Biochemist: The target is a DUF4258 domain-containing protein from Planctomycetota, and its sequence is: MAVDILQRIRGCIEDHAYALSEHAYDEMDADSLDVLDVESAVLTGKVDRQMTDDPRGIRYVVIGTACDLTTQVGVVVRFVEGDQLLVITVYEIE
The starting binder, a nanobody, is: QVQLQESGGGLVQAGGSLRLSCVASGRTDDIFLDVWFRQAPGKERKFVAAILGERTRYAESVKGRFTISRDNAKNTVHLQMNSLKPEDTAVYYCHSASSSGGEGYWGKGTQVTVSS

Structure prediction before any mutation:
């Protein structure tokens, strides 16, 4: 049924209609991930869950792999004004 | 069904250059993660370089020497390898994955041998 949120998230990645927060960049540095690994995780992954407890909007957790095809990566995103995506947090799993 | 074919491998002396190509057929999605891996004898397959859209990433051991690029008109991904060293000797594989999900697709590999 209805809206495929993953397809919408991937559309933002494809169109470069997204930004990473400063927190996301800090987490990426700590885990030795870069922007390509974030894009890889969204392209290869699945929506693991959504969180509705934030008045700024629904947050989606996408779990996929880094570009090395083995490192599991979680990406937390939210849609913002202008049909753009904000990447809030990026983390390596395990 | 996507099929990948590598070419451009061969024997080259250290300090030389080679250009690998990976031609894809059967692609139906707009965006692909394309990755080069290599496997030396008796070792595990290792990441070399990746390209997704305009973004690229390289293994530390090849930064500054290798360049990955994509020619969308020809559905081809290239790996330009300069300043080759004997430790670059391996079978080089391309891998392509898309937004359709799944494991992606592997080529059969092309041998690169760098003599000292």
């Amino acid at each position: 049924m209805a809206v495929d949120i993953l397809q919408r998230i991937r559309g933002c990645i494809e169109d470069h209609a997204y930004a990473l927060s400063e927190h996301a960049y800090d987490e990426m540095d700590a885990d030795s991930l870069d922007v390509l690994d974030v894009e890889s995780a969204v392209l290869t992954g699945k929506v693991d869950r959504q969180m509705t407890d934030d008045p700024r909007g629904i947050r989606y957790v996408v779990i996929g792999t880094a570009c090395d095809l083995t490192t599991q990566v979680g990406v937390v995103v939210r849609f913002v004004e202008g049909d753009q995506l904000l990447v809030i947090t990026v983390y390596e799993i395990e | 069904q996507v099929q990948l074919q590598e070419s451009g491998g061969g024997l080259v002396q250290a300090g030389g250059s080679l250009r690998l190509s990976c031609v894809a057929s059967g692609r139906t999605d707009d965006i692909f993660l394309d990755v080069w891996f290599r496997q030396a004898p008796g070792k595990e397959r290792k990441f070399v370089a990746a390209i997704l859209g305009e973004r690229t990433r390289y293994a530390e051991s090849v930064k500054g020497r290798f360049t990955i690029s994509r020619d969308n008109a020809k559905n081809t991904v290239h790996l330009q390898m300069n300043s080759l060293k004997p430790e670059d000797t391996a079978v080089y594989y391309c891998h392509s994955a898309s937004s359709s999900g799944g494991e992606g697709y592997w080529g059969k590999g092309t041998q690169v041998t760098v003599s000292s």
Everything we say about structure and binding here is computed, not measured, and may turn out to be wrong.

Biochemist: Counting residues straight along the chain, the binder's L33 sits in CDR1 and packs against the target's C67. Take the substitution L33N. Does the L33N variant still hold onto the target as well as before?

Structural biologist: No, it is predicted to hold on much less well, so the starting design remains the parent. The model finds no dependable pose for N33, which leaves no new contacts to read. A likely reason is polarity: asparagine is a poor replacement for a greasy side chain resting on C67.

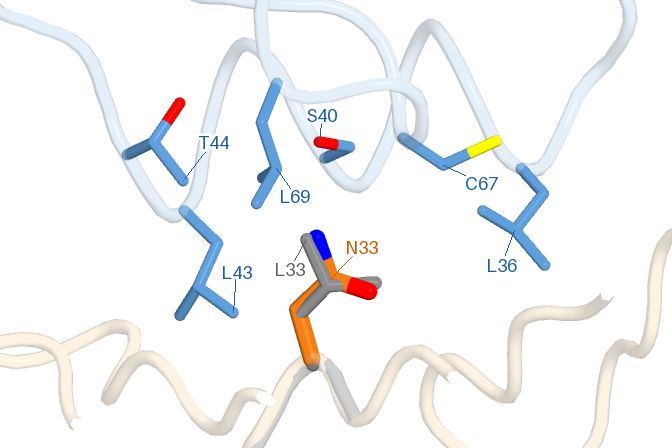
L33N with the target's L36, S40, L43, T44, C67 and L69 in blue, the old side chain in gray and the new one in orange. Throughout, dashed lines are the polar contacts of just the one model drawn; the text counts only contacts that most of the models share.

Biochemist: Next is I51P, in CDR2. The binder's I51 has no steady contact with the target. Is I51P an upgrade?

Structural biologist: No, the prediction is a large downgrade, and the parent is unchanged. Again the complex can't be placed with confidence. Since I51 wasn't touching the target, the harm is probably indirect: proline restricts the backbone, and that may disturb the shape of CDR2 around it.

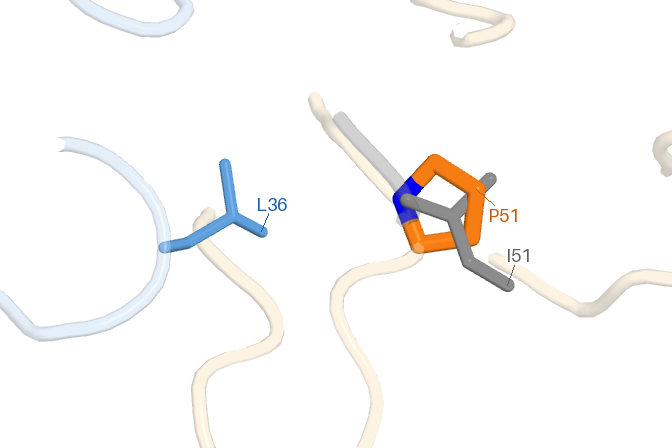
I51P, laid onto the earlier design's pose, with the target's L36.

Biochemist: Staying in CDR2, R57 forms a salt bridge with the target's D37 and packs on C67. Should I expect R57L to boost binding?

Structural biologist: Yes, a boost is likely, and R57L is carried into the new parent. The salt bridge goes, but L57 packs on the target's D34, L36 and C67. The binder's L33 also shifts its contact from C67 to S40. My inference is that a nonpolar side chain suits L36 and C67 well enough to outweigh the lost charge pair.

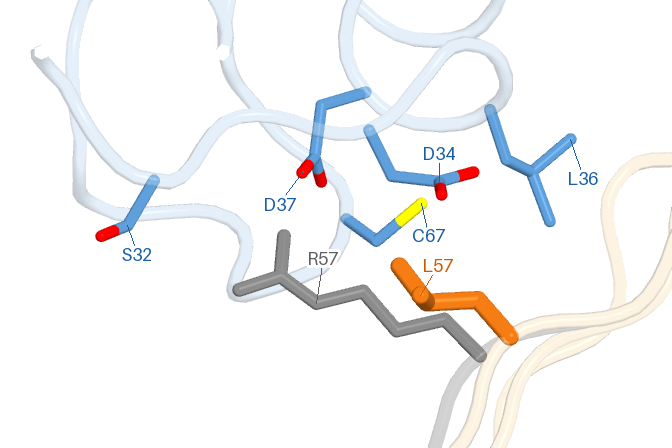
R57L with the target's S32, D34, L36, D37 and C67.

Biochemist: Now a double change to that parent: F32Y in CDR1 and L52A in CDR2. F32 has no steady contact, while L52 packs on the target's L36, E39 and L43. Tighter or looser binding after F32Y and L52A?

Structural biologist: Tighter, by prediction, and both substitutions join the parent. Y32 now hydrogen-bonds to E39 and to the backbone of I13, and packs on I13, E14, H16, E39 and L43. A52 keeps only slight contact with L36 and E39. Elsewhere, the binder's S100 gains a backbone hydrogen bond to Q7, and I31 loses E14. Tyrosine brings both a ring and a hydroxyl, which plausibly helps, but this variant can't divide the credit between the two changes.

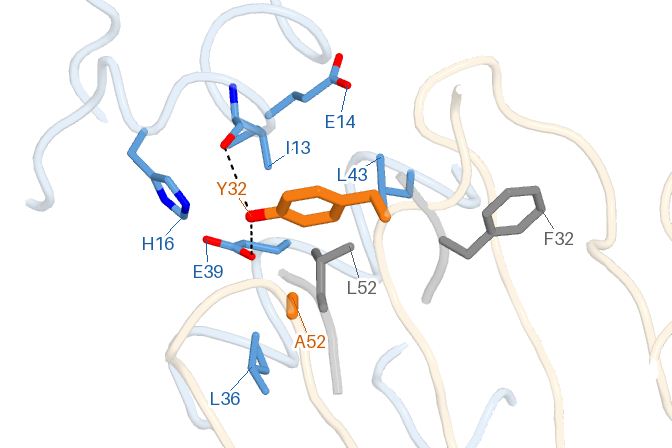
F32Y and L52A with the target's I13, E14, H16, L36, E39 and L43.

Biochemist: In CDR3, S98 makes only marginal contact with the target's L43. Is S98K likely to strengthen binding?

Structural biologist: Yes, likely, and the parent now carries S98K too. The contacts don't explain it, though. K98 touches L43 as lightly as the serine did, and L33 even loses its own contact with L43. The target is rich in acidic residues, so a general attraction to the added positive charge is possible, but that is a guess.

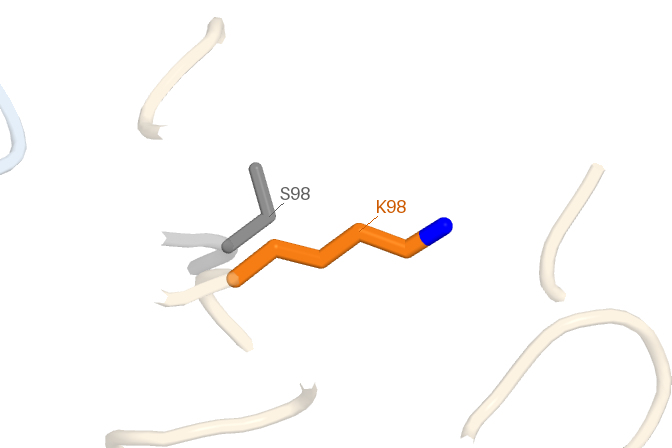
S98K, with no target residue close enough to be drawn.

Biochemist: Back to position 32, where Y32 has its hydrogen bonds to E39 and the I13 backbone and packs on I13, E14, E39 and L43. Does the Y32G variant still hold onto the target as well as before?

Structural biologist: No, the model expects a far weaker hold, and Y32 stays in the parent. No reliable pose emerges for G32. Glycine has no side chain, so it can supply neither the packing nor the side-chain hydrogen bonds, which probably accounts for the drop.

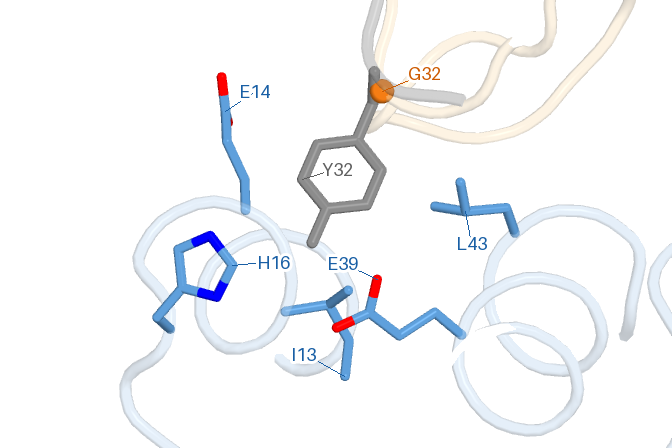
Y32G, laid onto the earlier design's pose, with the target's I13, E14, H16, E39 and L43.

Biochemist: Consider D30Y in CDR1 together with S99T in CDR3. D30 has no steady contact; S99 hydrogen-bonds to the target's E14 and packs on it. Is the pair an upgrade?

Structural biologist: No, it's a steep downgrade in the predictions, and the parent stands. Y30 still finds no steady contact. T99 loses E14 and makes a backbone hydrogen bond to R10 instead, while S100 loses its backbone hydrogen bond to Q7. Threonine keeps a hydroxyl, so its extra bulk may be what disturbs this spot, but D30Y could share the blame.

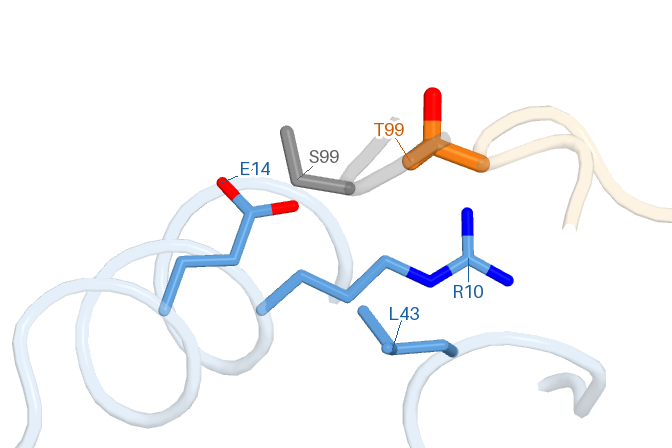
S99T, with the old binder laid onto the new pose, and the target's R10, E14 and L43.

Biochemist: The binder's A50, in CDR2, packs on the target's C67. Should I expect A50I to boost binding?

Structural biologist: No, expect a sharp decline; the parent keeps A50. The modelled complex is too uncertain to give contacts for I50. Isoleucine is nonpolar like alanine but much larger, so crowding is the simplest explanation.

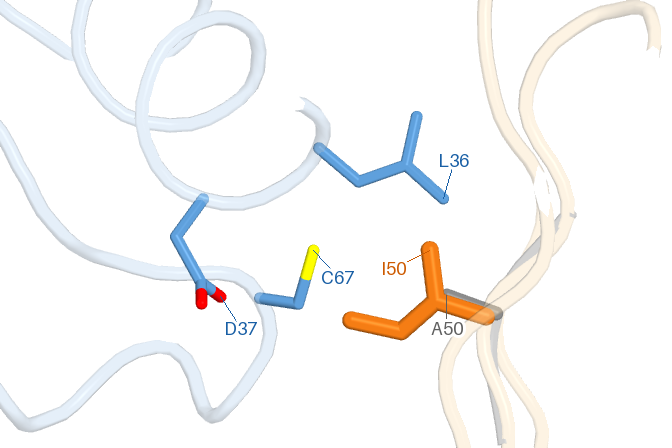
A50I, laid onto the earlier design's pose, with the target's L36, D37 and C67.

Biochemist: What about A50W combined with L57F? A50 packs on C67, and L57 on D34, L36 and C67. Tighter or looser binding after both?

Structural biologist: Much looser, according to the model, so neither is kept. There's no trustworthy placement for W50 or F57. Both new side chains are bulkier and aromatic, and there may not be room for them near C67. The variant doesn't show which one does the harm.

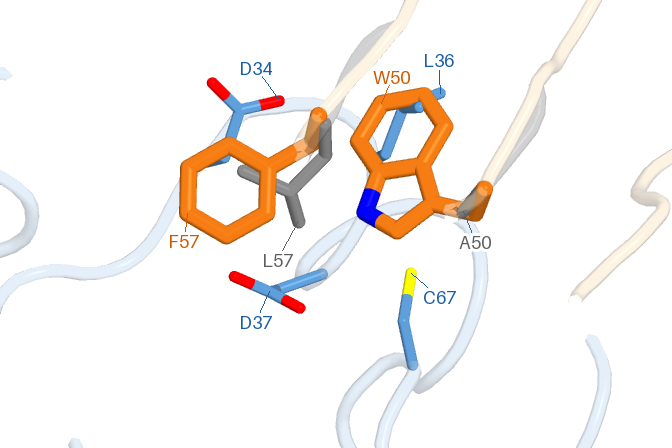
A50W and L57F, laid onto the earlier design's pose, with the target's D34, L36, D37 and C67.

Biochemist: Position 32 again, with Y32 still bonded to E39 and the I13 backbone and packed on I13, E14, E39 and L43. Is Y32E likely to strengthen binding?

Structural biologist: No, it probably weakens it severely, and the parent holds. E32 gets no confident contacts. Charge offers a plausible reason: a glutamate here would sit close to the target's own E14 and E39, and like charges repel.

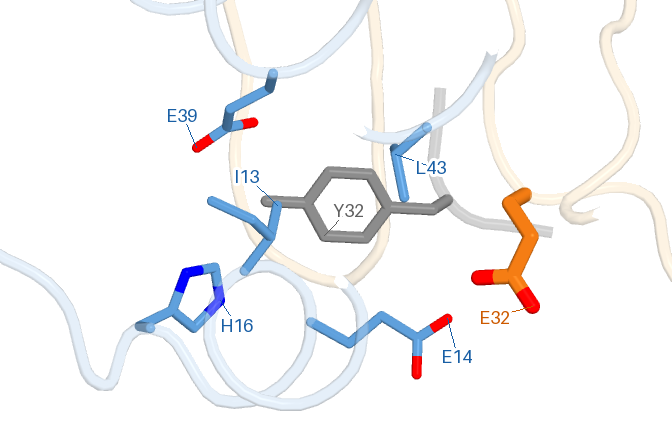
Y32E with the target's I13, E14, H16, E39 and L43.

Biochemist: Let me pair L57F with S100N. L57 packs on D34, L36 and C67, and S100, in CDR3, makes backbone hydrogen bonds to the target's Q7 and R10. Does the L57F and S100N variant still hold onto the target as well as before?

Structural biologist: No, its predicted grip is far poorer, and the parent doesn't change. Neither new residue settles into a pose worth reading. Phenylalanine is bulkier than leucine, and asparagine is bulkier than serine, so either could upset the local fit. The two effects aren't separated.

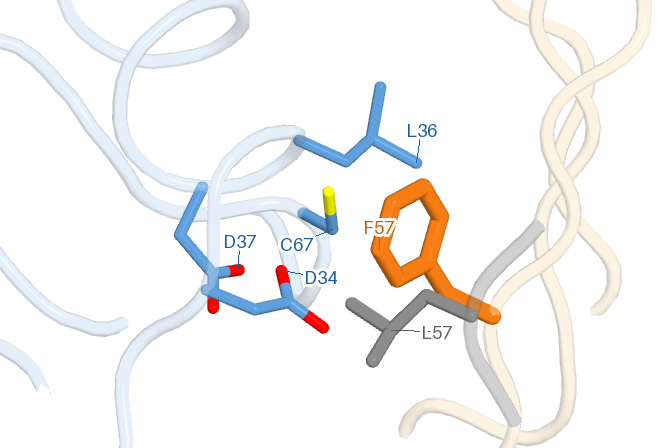
L57F with the target's D34, L36, D37 and C67.

Biochemist: S99 alone this time, with its hydrogen bond to E14 and its packing there. Is S99I an upgrade?

Structural biologist: No, a major downgrade is predicted, and S99 remains. The model gives no firm position for I99. Isoleucine's side chain can't hydrogen-bond to E14, and it is larger and nonpolar, so it's an unlikely partner for an acidic residue.

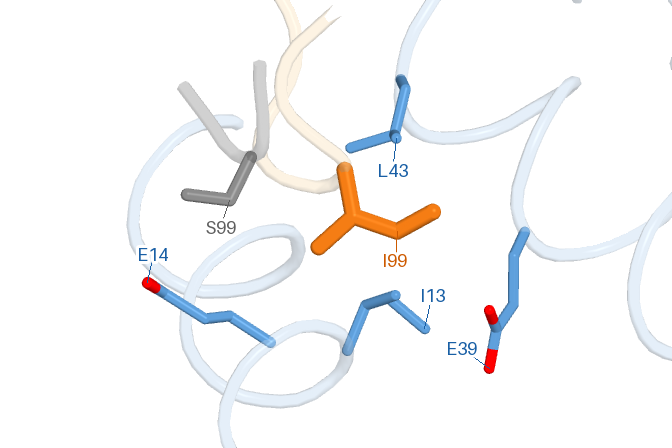
S99I, laid onto the earlier design's pose, with the target's I13, E14, E39 and L43.

Biochemist: Now A50T with H95V. A50 packs on C67, and H95, in CDR3, packs on the target's L69. Should I expect the two together to boost binding?

Structural biologist: No, expect a marked decline, with the parent left as it was. The prediction can't anchor either residue. Threonine is larger and more polar than alanine, and valine lacks histidine's ring, so both contacts could suffer. How much each contributes is unknown.

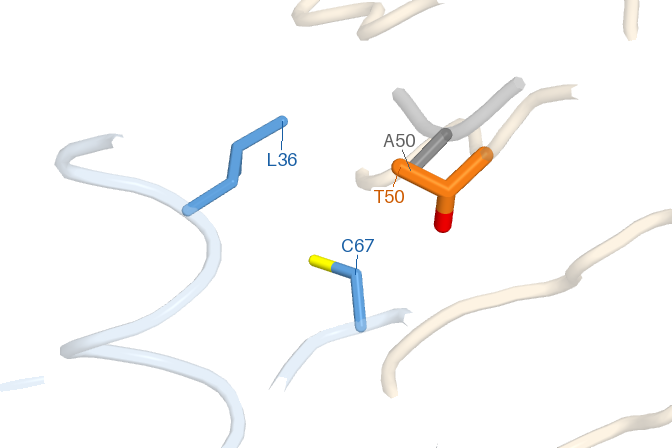
A50T with the target's L36 and C67.

Biochemist: Y32F removes just the hydroxyl from Y32, which bonds to E39 and the I13 backbone while the residue packs on I13, E14, E39 and L43. Tighter or looser binding after Y32F?

Structural biologist: Looser, and by a wide margin in the predictions, so Y32 stays. F32 still packs on the same four target residues, but both hydrogen bonds are gone. The binder's R55 also loses its contact with V35. Because the packing survives, the missing hydroxyl is the likely cause.

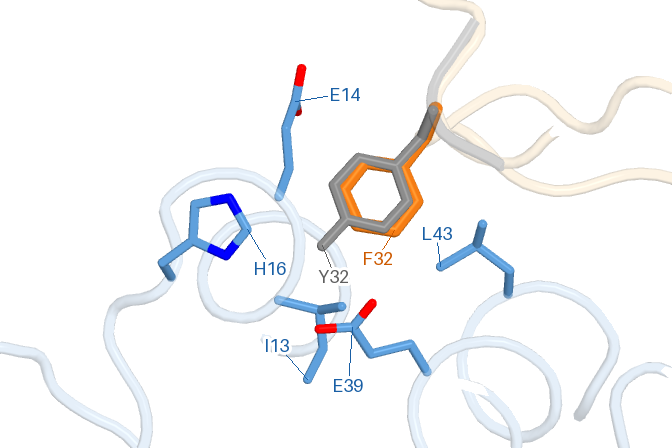
Y32F with the target's I13, E14, H16, E39 and L43.

Biochemist: Then Y32T with R55H. Y32 has the contacts we've just covered. R55, in CDR2, forms a salt bridge with E39, hydrogen-bonds to H16 and packs on V35 and L36. Is this pair likely to strengthen binding?

Structural biologist: No, it probably weakens it greatly, and the parent is retained. No convincing pose comes back for T32 or H55. Threonine has a hydroxyl but no ring, and histidine is shorter than arginine and often uncharged, so it's a weaker match for E39. Again, the shares can't be split.

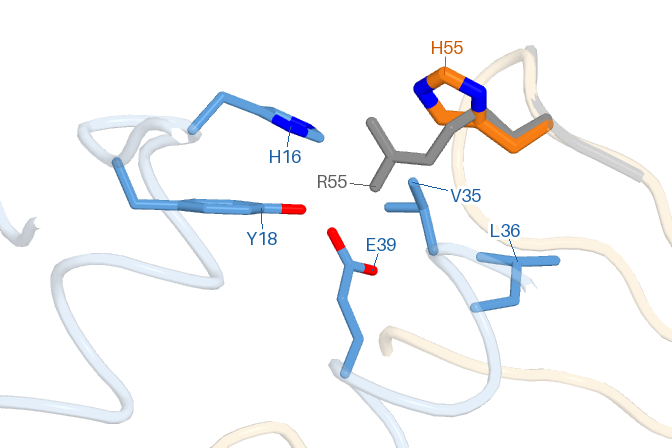
R55H, laid onto the earlier design's pose, with the target's H16, Y18, V35, L36 and E39.

Biochemist: Last, L57F with S99T. L57 packs on D34, L36 and C67; S99 packs on E14 and hydrogen-bonds to it. Does this variant still hold onto the target as well as before?

Structural biologist: No, it's modelled as holding on far less well, and the parent survives. Neither F57 nor T99 can be placed with confidence. Both substitutions add bulk where the smaller residue already has good contacts, which may be the problem, though the pair doesn't tell us which matters more.

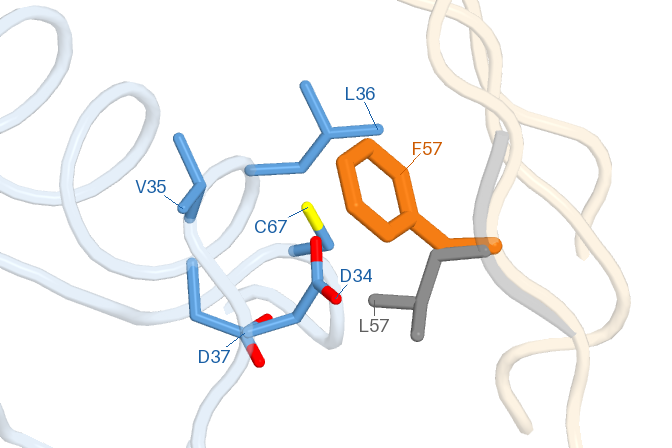
L57F, laid onto the earlier design's pose, with the target's D34, V35, L36, D37 and C67.

Biochemist: So which design is the best overall?

Structural biologist: The parent that came out of S98K. It carries F32Y, L52A, R57L and S98K, and it's predicted to bind far better than the starting design. Its sequence is: QVQLQESGGGLVQAGGSLRLSCVASGRTDDIYLDVWFRQAPGKERKFVAAIAGERTLYAESVKGRFTISRDNAKNTVHLQMNSLKPEDTAVYYCHSAKSSGGEGYWGKGTQVTVSS

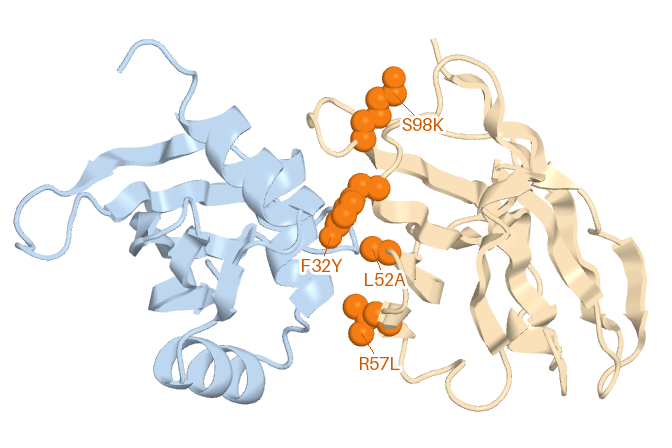
The whole final complex, with the target in pale blue, the binder in pale orange and the side chains that differ from the start as orange spheres.

Biochemist: What does this target want from a binder, then?

Structural biologist: The predictions favor tyrosine at 32, with both its ring and its hydroxyl, beside I13, E14, E39 and L43. Phenylalanine, glycine and glutamate each fail there alone. At 57 they favor leucine over arginine, against D34, L36 and C67. Phenylalanine fails there in three pairings but is never tried alone.

Position 50 should stay small, next to C67: isoleucine fails alone, and tryptophan and threonine fail in pairs. Position 99 favors serine, small and able to hydrogen-bond to E14. Isoleucine fails there alone, and threonine only in company. At 33, keep a nonpolar residue rather than asparagine, and keep proline out of 51.

Arginine at 55 looks valuable for its salt bridge with E39, and histidine at 95 for its packing on L69, but each is tested only alongside another change. Lysine at 98 is favored for reasons the contacts don't show. The framework's F37, F47 and W106 also line the C67 to L69 stretch, though none of them is varied here. Above all, avoid extra bulk near C67, and avoid negative charge facing E14 and E39.